Designing a minibinder for a UspA domain-containing protein

The target is a UspA domain-containing protein from Mangrovactinospora gilvigrisea.

Target sequence: MLVVGMDGSDSSMRAAAYAGGMARRQRARIVAVYVRPLAPRWPTTAVAVAGYEQASGELAEQLIAEIRAGARRLGFHNWEFRVERGDPYTEICRIADELRADGVYVGSSTQAQRRVVGTALGASSLTLRLVRTGRWPVTVVP

Starting binder sequence: SEIREELEQYSKQGNKPRLVYEIALFAETGMDVELVEKVLEAYKSDPEEFEKLLDEFFDKYFN

Predicted starting complex, target first:
């Protein structure tokens, strides 16, 4: 059982492809997890929140389609895609625990670092937190 | 900057969901959220206004 953290970045897509190759060789299952951030707190209108939610949902559908296409190209069918909401670290840990994951795969998080908080420590903390939790082997794909 | 290049790439690709998502997250870093809020509203309800507001956003924040 392998868990892949997705954020739509090129590195996260490469992490999924790497995990797919490993899972095919090991006859393992993949669960790809995209964690949608909660809507930003600064919007003051319901219409703006709805606009964000629509864009976020459409992006999730794009990611699912890309993973599906990649899995077909590999001839790999032992996968599922989960969309969660909240903090990426918390949700990836919860799912990896639930599934008794043998490993966790994530992209290098350079783009995620710029999106999440705008501080270097904020974005890089997902990878560091996963490694320092020490419960799963973590593979970081650039 | 690197953020500008990414946003322009998404715009050229026609990837509006990704563009709107990234703009909303970028606004949390301390820019004028009033303009970004209008972008989000127009994405939901007014495609022509959305395009005008996107041009205004790029002019304002990325010269």
């Amino acid at each position: 059982m392998l868990v892949v953290g997705m954020d739509g970045s090129d590195s996260s897509m490469r992490a999924a492809a790497y995990a797919g190759g490993m899972a095919r060789r090991q006859r393992a299952r993949i669960v790809a997890v995209y964690v949608r951030p909660l809507a930003p707190r600064w919007p003051t209108t319901a219409v703006a929140v709805a606009g964000y939610e629509q864009a976020s949902g459409e992006l999730a559908e794009q990611l699912i389609a890309e993973i599906r296409a990649g899995a077909r190209r590999l001839g790999f069918h032992n996968w599922e895609f989960r969309v969660e909401r909240g903090d990426p670290y918390t949700e990836i840990c919860r799912i990896a625990d639930e599934l008794r994951a043998d490993g966790v795969y994530v992209g290098s998080s350079t783009q995620a670092q710029r999106r999440v908080v705008g501080t270097a420590l904020g974005a890089s903390s997902l990878t560091l937190r996963l490694v320092r939790t020490g419960r799963w082997p973590v593979t970081v794909v650039p | 900057s690197e953020i500008r290049e990414e946003l322009e790439q998404y715009s050229k690709q026609g990837n509006k969901p990704r563009l709107v998502y990234e703009i909303a997250l970028f606004a949390e870093t301390g820019m004028d959220v009033e303009l970004v809020e209008k972008v989000l509203e127009a994405y939901k309800s007014d495609p022509e206004e959305f395009e005008k507001l996107l041009d205004e956003f790029f002019d304002k924040y990325f010269n």

All structures and binding effects described here come from computation, not from measurement.

1. What does Y21M, in the binder's second helix, do to the starting design? Result: It is expected to help, and the variant becomes the reference. Tyrosine lies against the target's P37, Y52, S56 and L59. Methionine keeps all of these and also reaches A55. A flexible, unbranched side chain probably follows this largely nonpolar surface better than a rigid ring does.

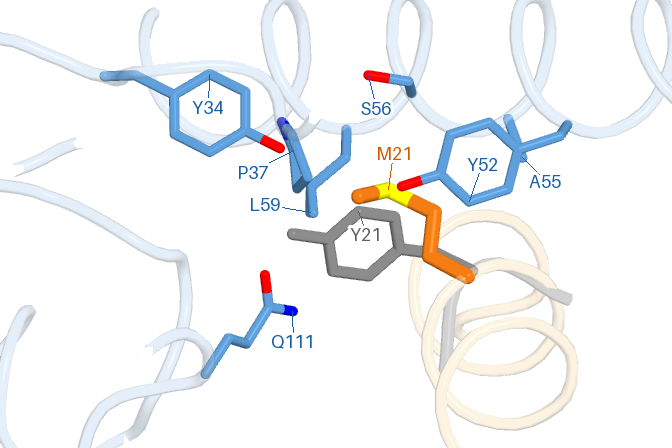
Y21M near the target's P37, Y52, A55, S56 and L59, with the old side chain gray, the new one orange and target residues blue. Here and below, any dashes link polar atoms that lie close in one sampled model; the text goes by what most predictions agree on, which may be fewer bonds.

2. How does L40I, in the binder's third helix, compare with the reference? Result: Computed binding goes down, so leucine stays. Both side chains meet the target's W42, A48 and Y52, and isoleucine adds G51. Elsewhere, binder K44 gains a salt bridge to target E58, but binder P17, E28 and Y43 each lose some packing. Isoleucine branches close to the backbone, which may suit this helical position less well.

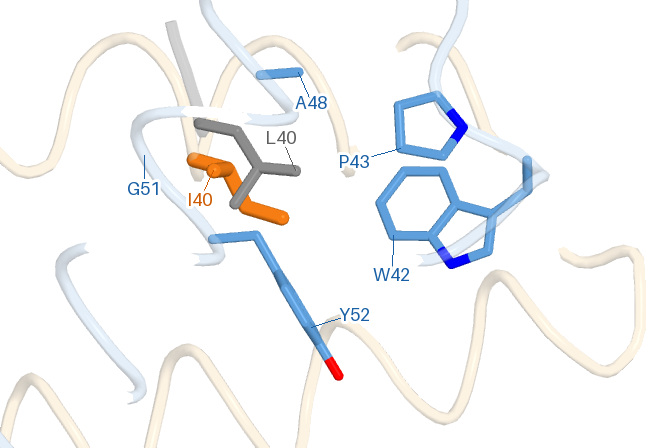
L40I beside the target's W42, A48, G51 and Y52.

3. What follows from E41L, the next position along the binder's third helix? Result: The substitution is expected to hurt and is dropped. Glutamate hydrogen-bonds to the target's T45 and rests against T45, V47 and A48. Leucine reaches only V47, and nearby binder residues Y43 and K44 lose packing too. The polar tip of glutamate appears to secure this end of the helix in a way that a hydrocarbon cannot.

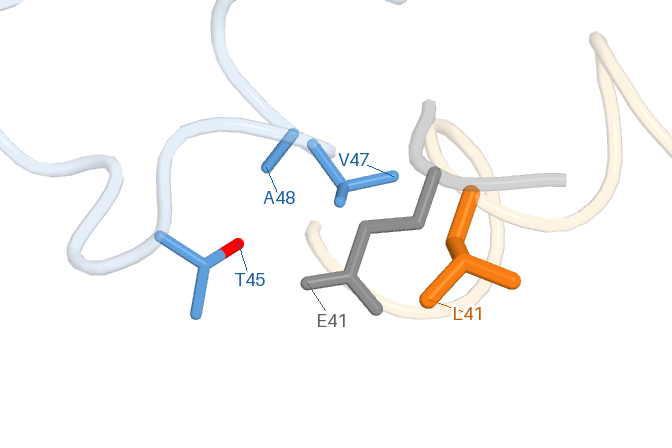
E41L with the target's T45, V47 and A48.

4. What happens with E37S, also in the binder's third helix? Result: Computed binding is about level, and the reference is unchanged. Glutamate lies against the target's W42, P43, T44 and A48, and hydrogen-bonds to T44 and to the backbone of T44 and T45. Serine gives up the packing but forms hydrogen bonds with W42 and T44. The two ways of holding this target loop seem roughly equivalent here.

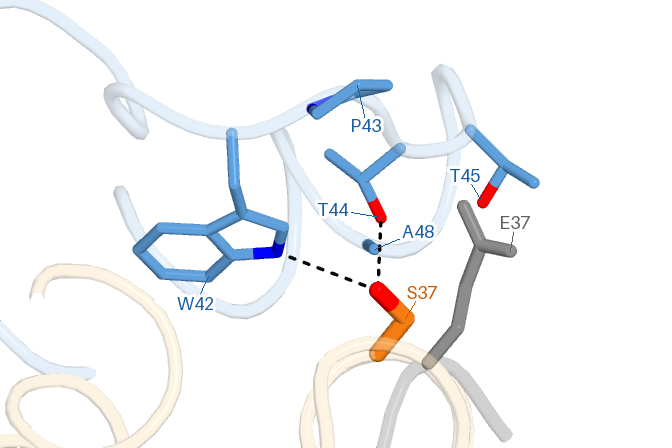
E37S next to the target's W42, P43, T44, T45 and A48.

5. What is the effect of E28D, late in the binder's second helix? Result: No real change in binding is predicted, and glutamate remains. Glutamate touches the target's P40, while aspartate touches both P40 and W42. The charge is the same, and the length of the side chain seems to matter little at this edge of the interface.

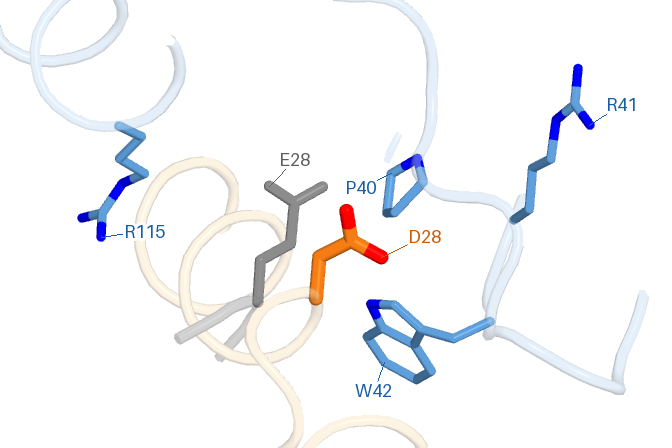
E28D alongside the target's P40, R41, W42 and R115.

6. How does the design fare with M21W in the binder's second helix? Result: Computed binding goes down sharply, so methionine is retained. Tryptophan still meets the target's P37 and L59 but loses methionine's contacts with Y52, A55 and S56. Binder E28 and E37 also lose packing on the target loop around W42. The double ring is probably too bulky and stiff to settle where methionine does.

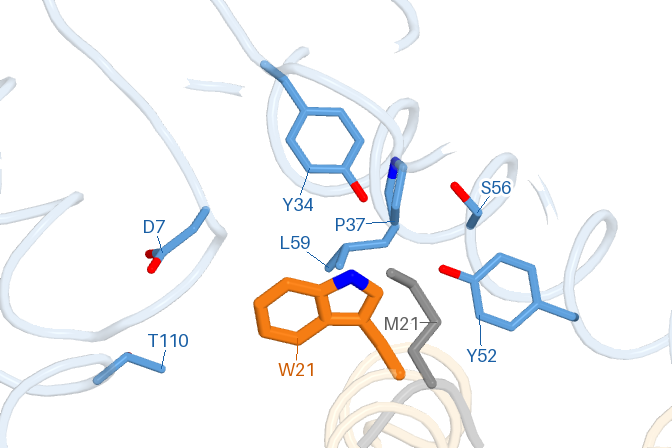
M21W among the target's P37, Y52, S56 and L59.

7. What comes of R18K, early in the binder's second helix? Result: It is expected neither to help nor to hurt, and is not adopted. Arginine hydrogen-bonds to the backbone of target G8 and lies against G8 and L59, close to the like-charged target R114. Lysine keeps that packing, moves the backbone hydrogen bond to target D7 and forms a salt bridge with it. One set of polar contacts apparently substitutes for the other.

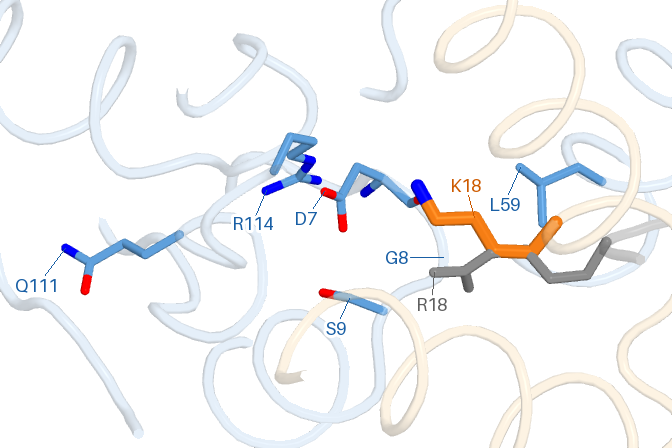
R18K near the target's D7, G8, L59 and R114.

8. What does E6N do in the binder's first helix? Result: Computed binding goes up, and this design, carrying Y21M and E6N, becomes the reference. Glutamate forms a salt bridge with the target's R114, which asparagine only grazes, so the local contacts do not explain the gain. Elsewhere, binder Q9 gains a hydrogen bond to target D10, binder R18 a salt bridge to target E66, and binder L25 packing against target R114, while binder P17, M21 and E28 lose some packing. The benefit may come from this wider rearrangement.

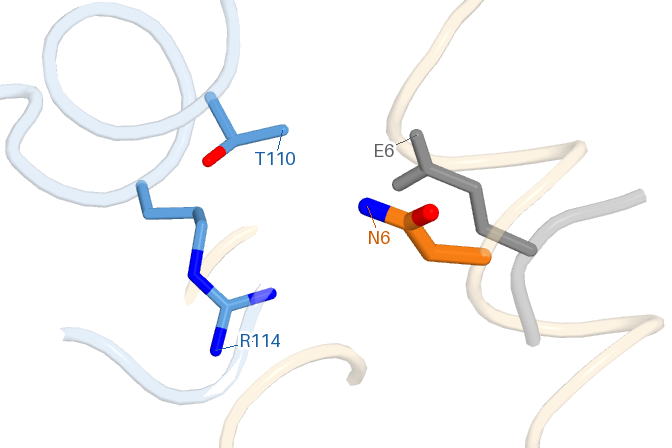
E6N beside the target's T110 and R114.

9. How does E28D, in the binder's second helix, behave on this reference? Result: Computed binding holds roughly steady, so the substitution is left out. Glutamate now rests on the target's W42. Aspartate instead touches target R41 and forms a salt bridge with R115, while binder L25 loses contact with target R114. As in round 5, the position seems to accept either acid.

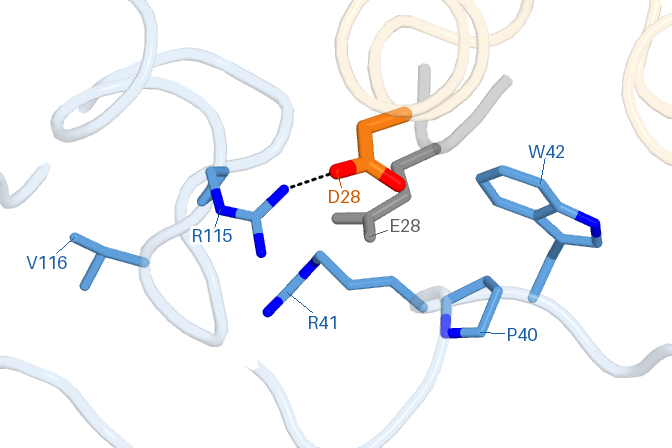
E28D with the target's R41, W42 and R115.

10. What happens when the binder's first helix takes Y10R? Result: This is expected to hurt, and tyrosine stays. Tyrosine only brushes the target's G8 and S9, whereas arginine makes a salt bridge with target D10. However, binder Q9 loses its hydrogen bond to that same aspartate, and binder E22 and L25 lose their contacts with target R114. The new charge pair seems to cost more in neighbouring interactions than it brings.

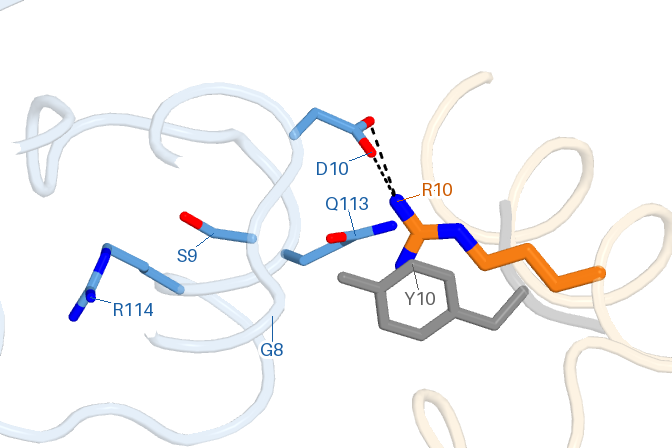
Y10R next to the target's G8, S9, D10 and R114.

11. What is the outcome of V36W in the binder's third helix? Result: A large drop in computed binding leaves valine in place. Both residues lie against the target's W42, and the contacts do not account for the drop. One possibility is that tryptophan crowds the space between the binder's helices where that target ring sits.

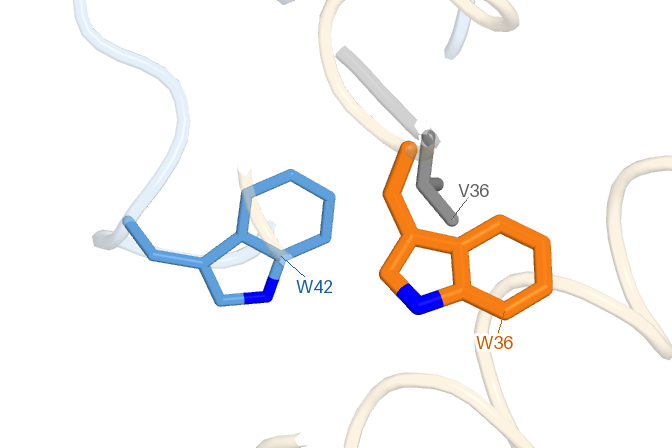
V36W alongside the target's W42.

12. What does N6Y change in the binder's first helix? Result: Computed binding goes down, and asparagine is kept. Asparagine hardly reaches the target's R114, while tyrosine lies against target Q111 and the binder shifts its position. Binder P17 and M21 regain some packing, but binder Q9 and N15 lose their hydrogen bonds to target D10 and Q62. The backbone hydrogen bond from binder R18 moves from target G8 to D7. The ring may win its contact by pushing the binder into a less favorable placement.

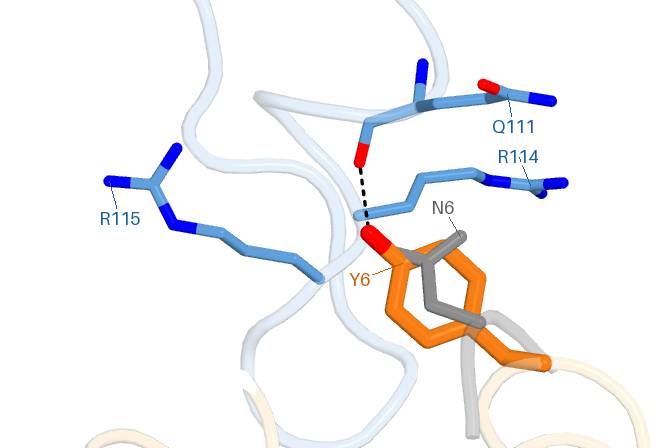
N6Y near the target's Q111, R114 and R115, with the old binder laid onto the new pose.

13. How does M21S, in the binder's second helix, compare with the reference? Result: It is expected to hurt and is set aside. Methionine covers the target's P37, Y52, A55 and S56, whereas serine makes only glancing contact with A55, L59 and Q111. Together with the tyrosine and tryptophan results, this suggests a site that needs nonpolar bulk in a slim, adaptable shape.

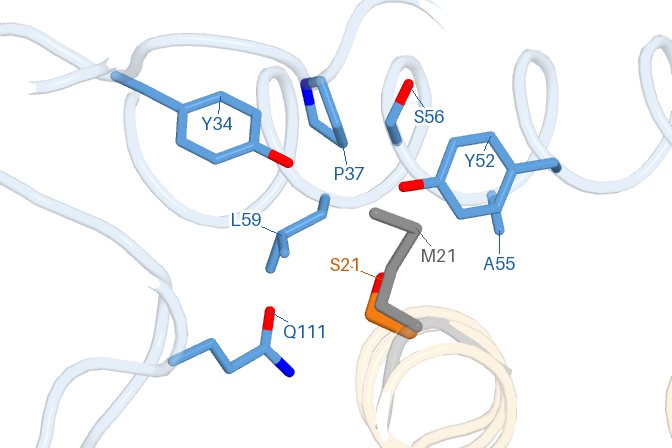
M21S among the target's P37, Y52, A55, S56 and L59.

14. What follows from R18N in the binder's second helix? Result: Predicted binding is essentially unchanged, and arginine remains. Asparagine preserves the packing and backbone hydrogen bond at target G8, but lacks arginine's contact with target L59 and its salt bridge to E66. Binder E22 gains a hydrogen bond to target Q111. A positive charge does not appear to be required here.

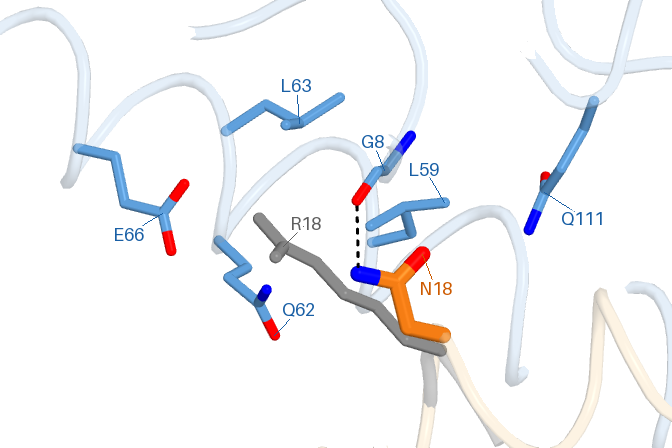
R18N beside the target's G8, L59, E66 and Q111.

15. What does E37S, in the binder's third helix, do on the current reference? Result: The substitution is expected to help, and it joins Y21M and E6N in the new reference. Glutamate here offers only a hydrogen bond to the target's T44. Serine bonds to both W42 and T44, while binder A24 gains packing on target W42 and binder M21 on target L59. The same substitution is neutral in round 4, before E6N, where glutamate holds the loop more extensively. Serine probably pays off now because there is less to give up.

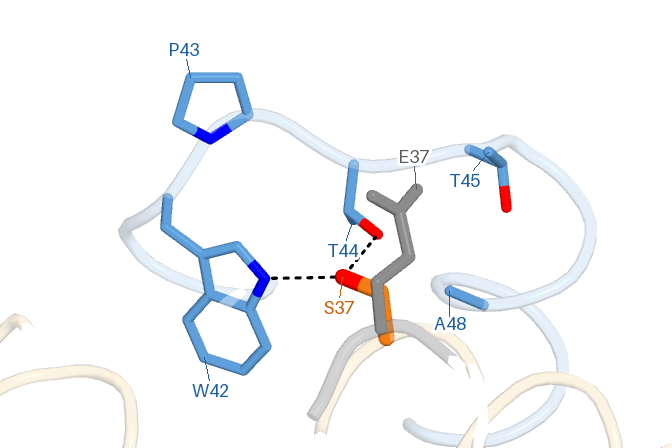
E37S with the target's W42, P43, T44 and T45.

16. What is the effect of Y10N in the binder's first helix? Result: It is expected to hurt greatly, so tyrosine is retained. Tyrosine just skims the target's G8 and S9, and asparagine has no consistent target contact. Binder R18 loses a hydrogen bond to target Q62, and binder E28 and V36 lose packing on target R41 and W42. Since both replacements at this position lower computed binding, the ring may support the binder's own fold or orientation.

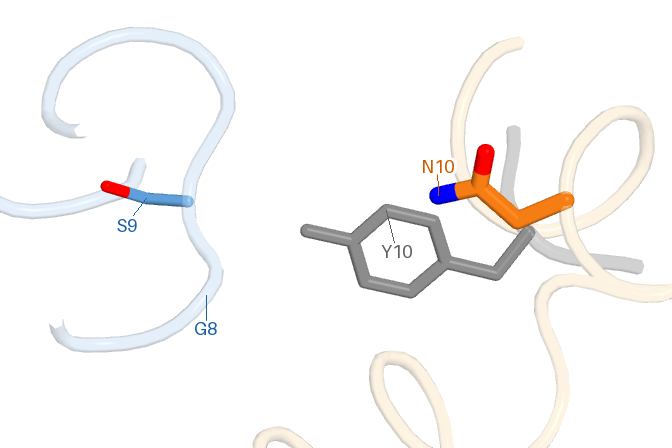
Y10N next to the target's G8 and S9.

17. How does L40I fare in the binder's third helix with S37 present? Result: Down goes computed binding, as in round 2, and leucine stays. Isoleucine again adds target G51 to leucine's contacts with W42, A48 and Y52, but binder V36 loses its contact with target W42. Seeing the loss on two references strengthens the inference that leucine's shape fits better.

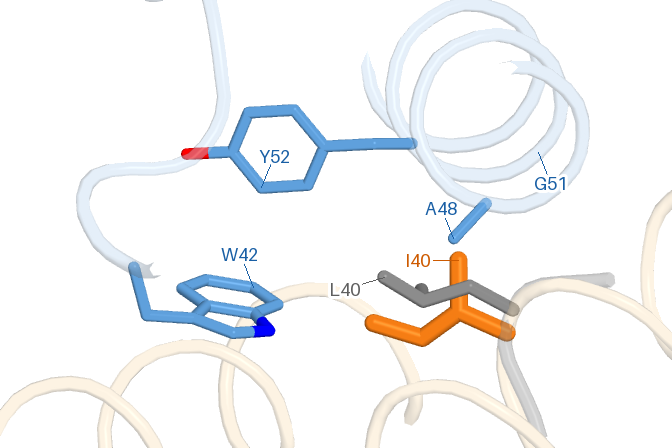
L40I alongside the target's W42, A48, G51 and Y52.

18. What comes of R18L in the binder's second helix? Result: Little or no effect on binding is expected, and the reference stands. Leucine keeps arginine's packing against the target's G8 and L59, without its hydrogen bonds to G8 and Q62 or its salt bridge to E66. Binder M21 trades contact with target L59 for a backbone hydrogen bond to Q111. Arginine's polar contacts seem dispensable, perhaps because they are exposed to water.

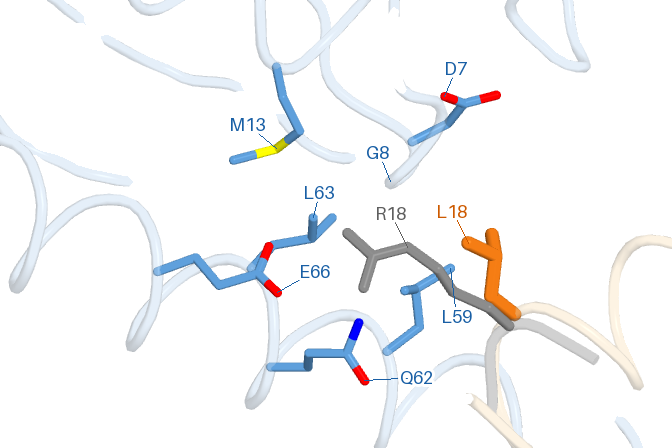
R18L near the target's G8, L59, Q62 and E66.

19. What happens with R18E at that same binder position? Result: Computed binding goes down steeply, and arginine is kept. Like leucine, glutamate lies against the target's G8 and L59 and lacks arginine's polar contacts. Binder N15 also loses its hydrogen bond to target Q62, and binder E28 and V36 lose packing. Because lysine, asparagine and leucine are all tolerated, the likely cause is a negative charge placed near the target's acidic D7 and E66.

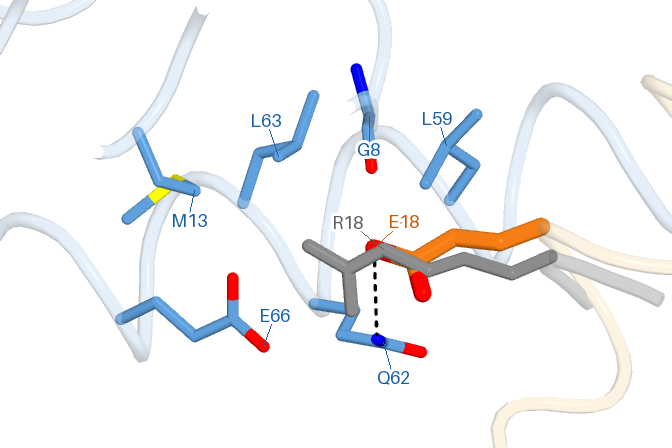
R18E beside the target's G8, L59, Q62 and E66.

The best design overall is the reference from round 15, carrying E6N, Y21M and E37S. It is predicted to bind far better than the starting design, and its interface is modelled with confidence.

Final binder sequence: SEIRENLEQYSKQGNKPRLVMEIALFAETGMDVELVSKVLEAYKSDPEEFEKLLDEFFDKYFN

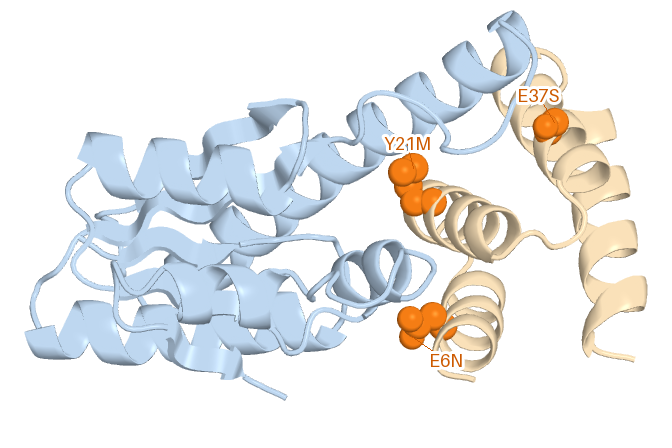
The whole final complex, with the target pale blue, the binder pale orange and the side chains that differ from the start as orange spheres.

What does this target want from a binder? The predictions favor a nonpolar face, built from the binder's second and third helices, that covers the target's W42 and its helix from A48 to L59. Binder position 21 does best with flexible methionine, ahead of an aromatic ring or serine. Position 40 prefers leucine to isoleucine, and position 36 prefers compact valine to tryptophan. Binder A24, A27 and V33 complete the modelled surface around target W42, though they are untested.

At the rim, the predictions favor polar side chains that hydrogen-bond to the target loop: glutamate at binder position 41 for target T45 and, with N6 present, serine at binder position 37 for target W42 and T44. In the binder's first helix they favor asparagine at position 6 and tyrosine at position 10, although neither makes much direct contact. Binder position 28 accepts either acid, and position 18 accepts the positive and neutral residues tried.

The predictions argue against tryptophan at binder positions 21 and 36, glutamate at 18, leucine at 41, and arginine or asparagine at 10. They also caution against judging a substitution by an added contact or salt bridge alone, since its computed value depends on what happens across the rest of the interface.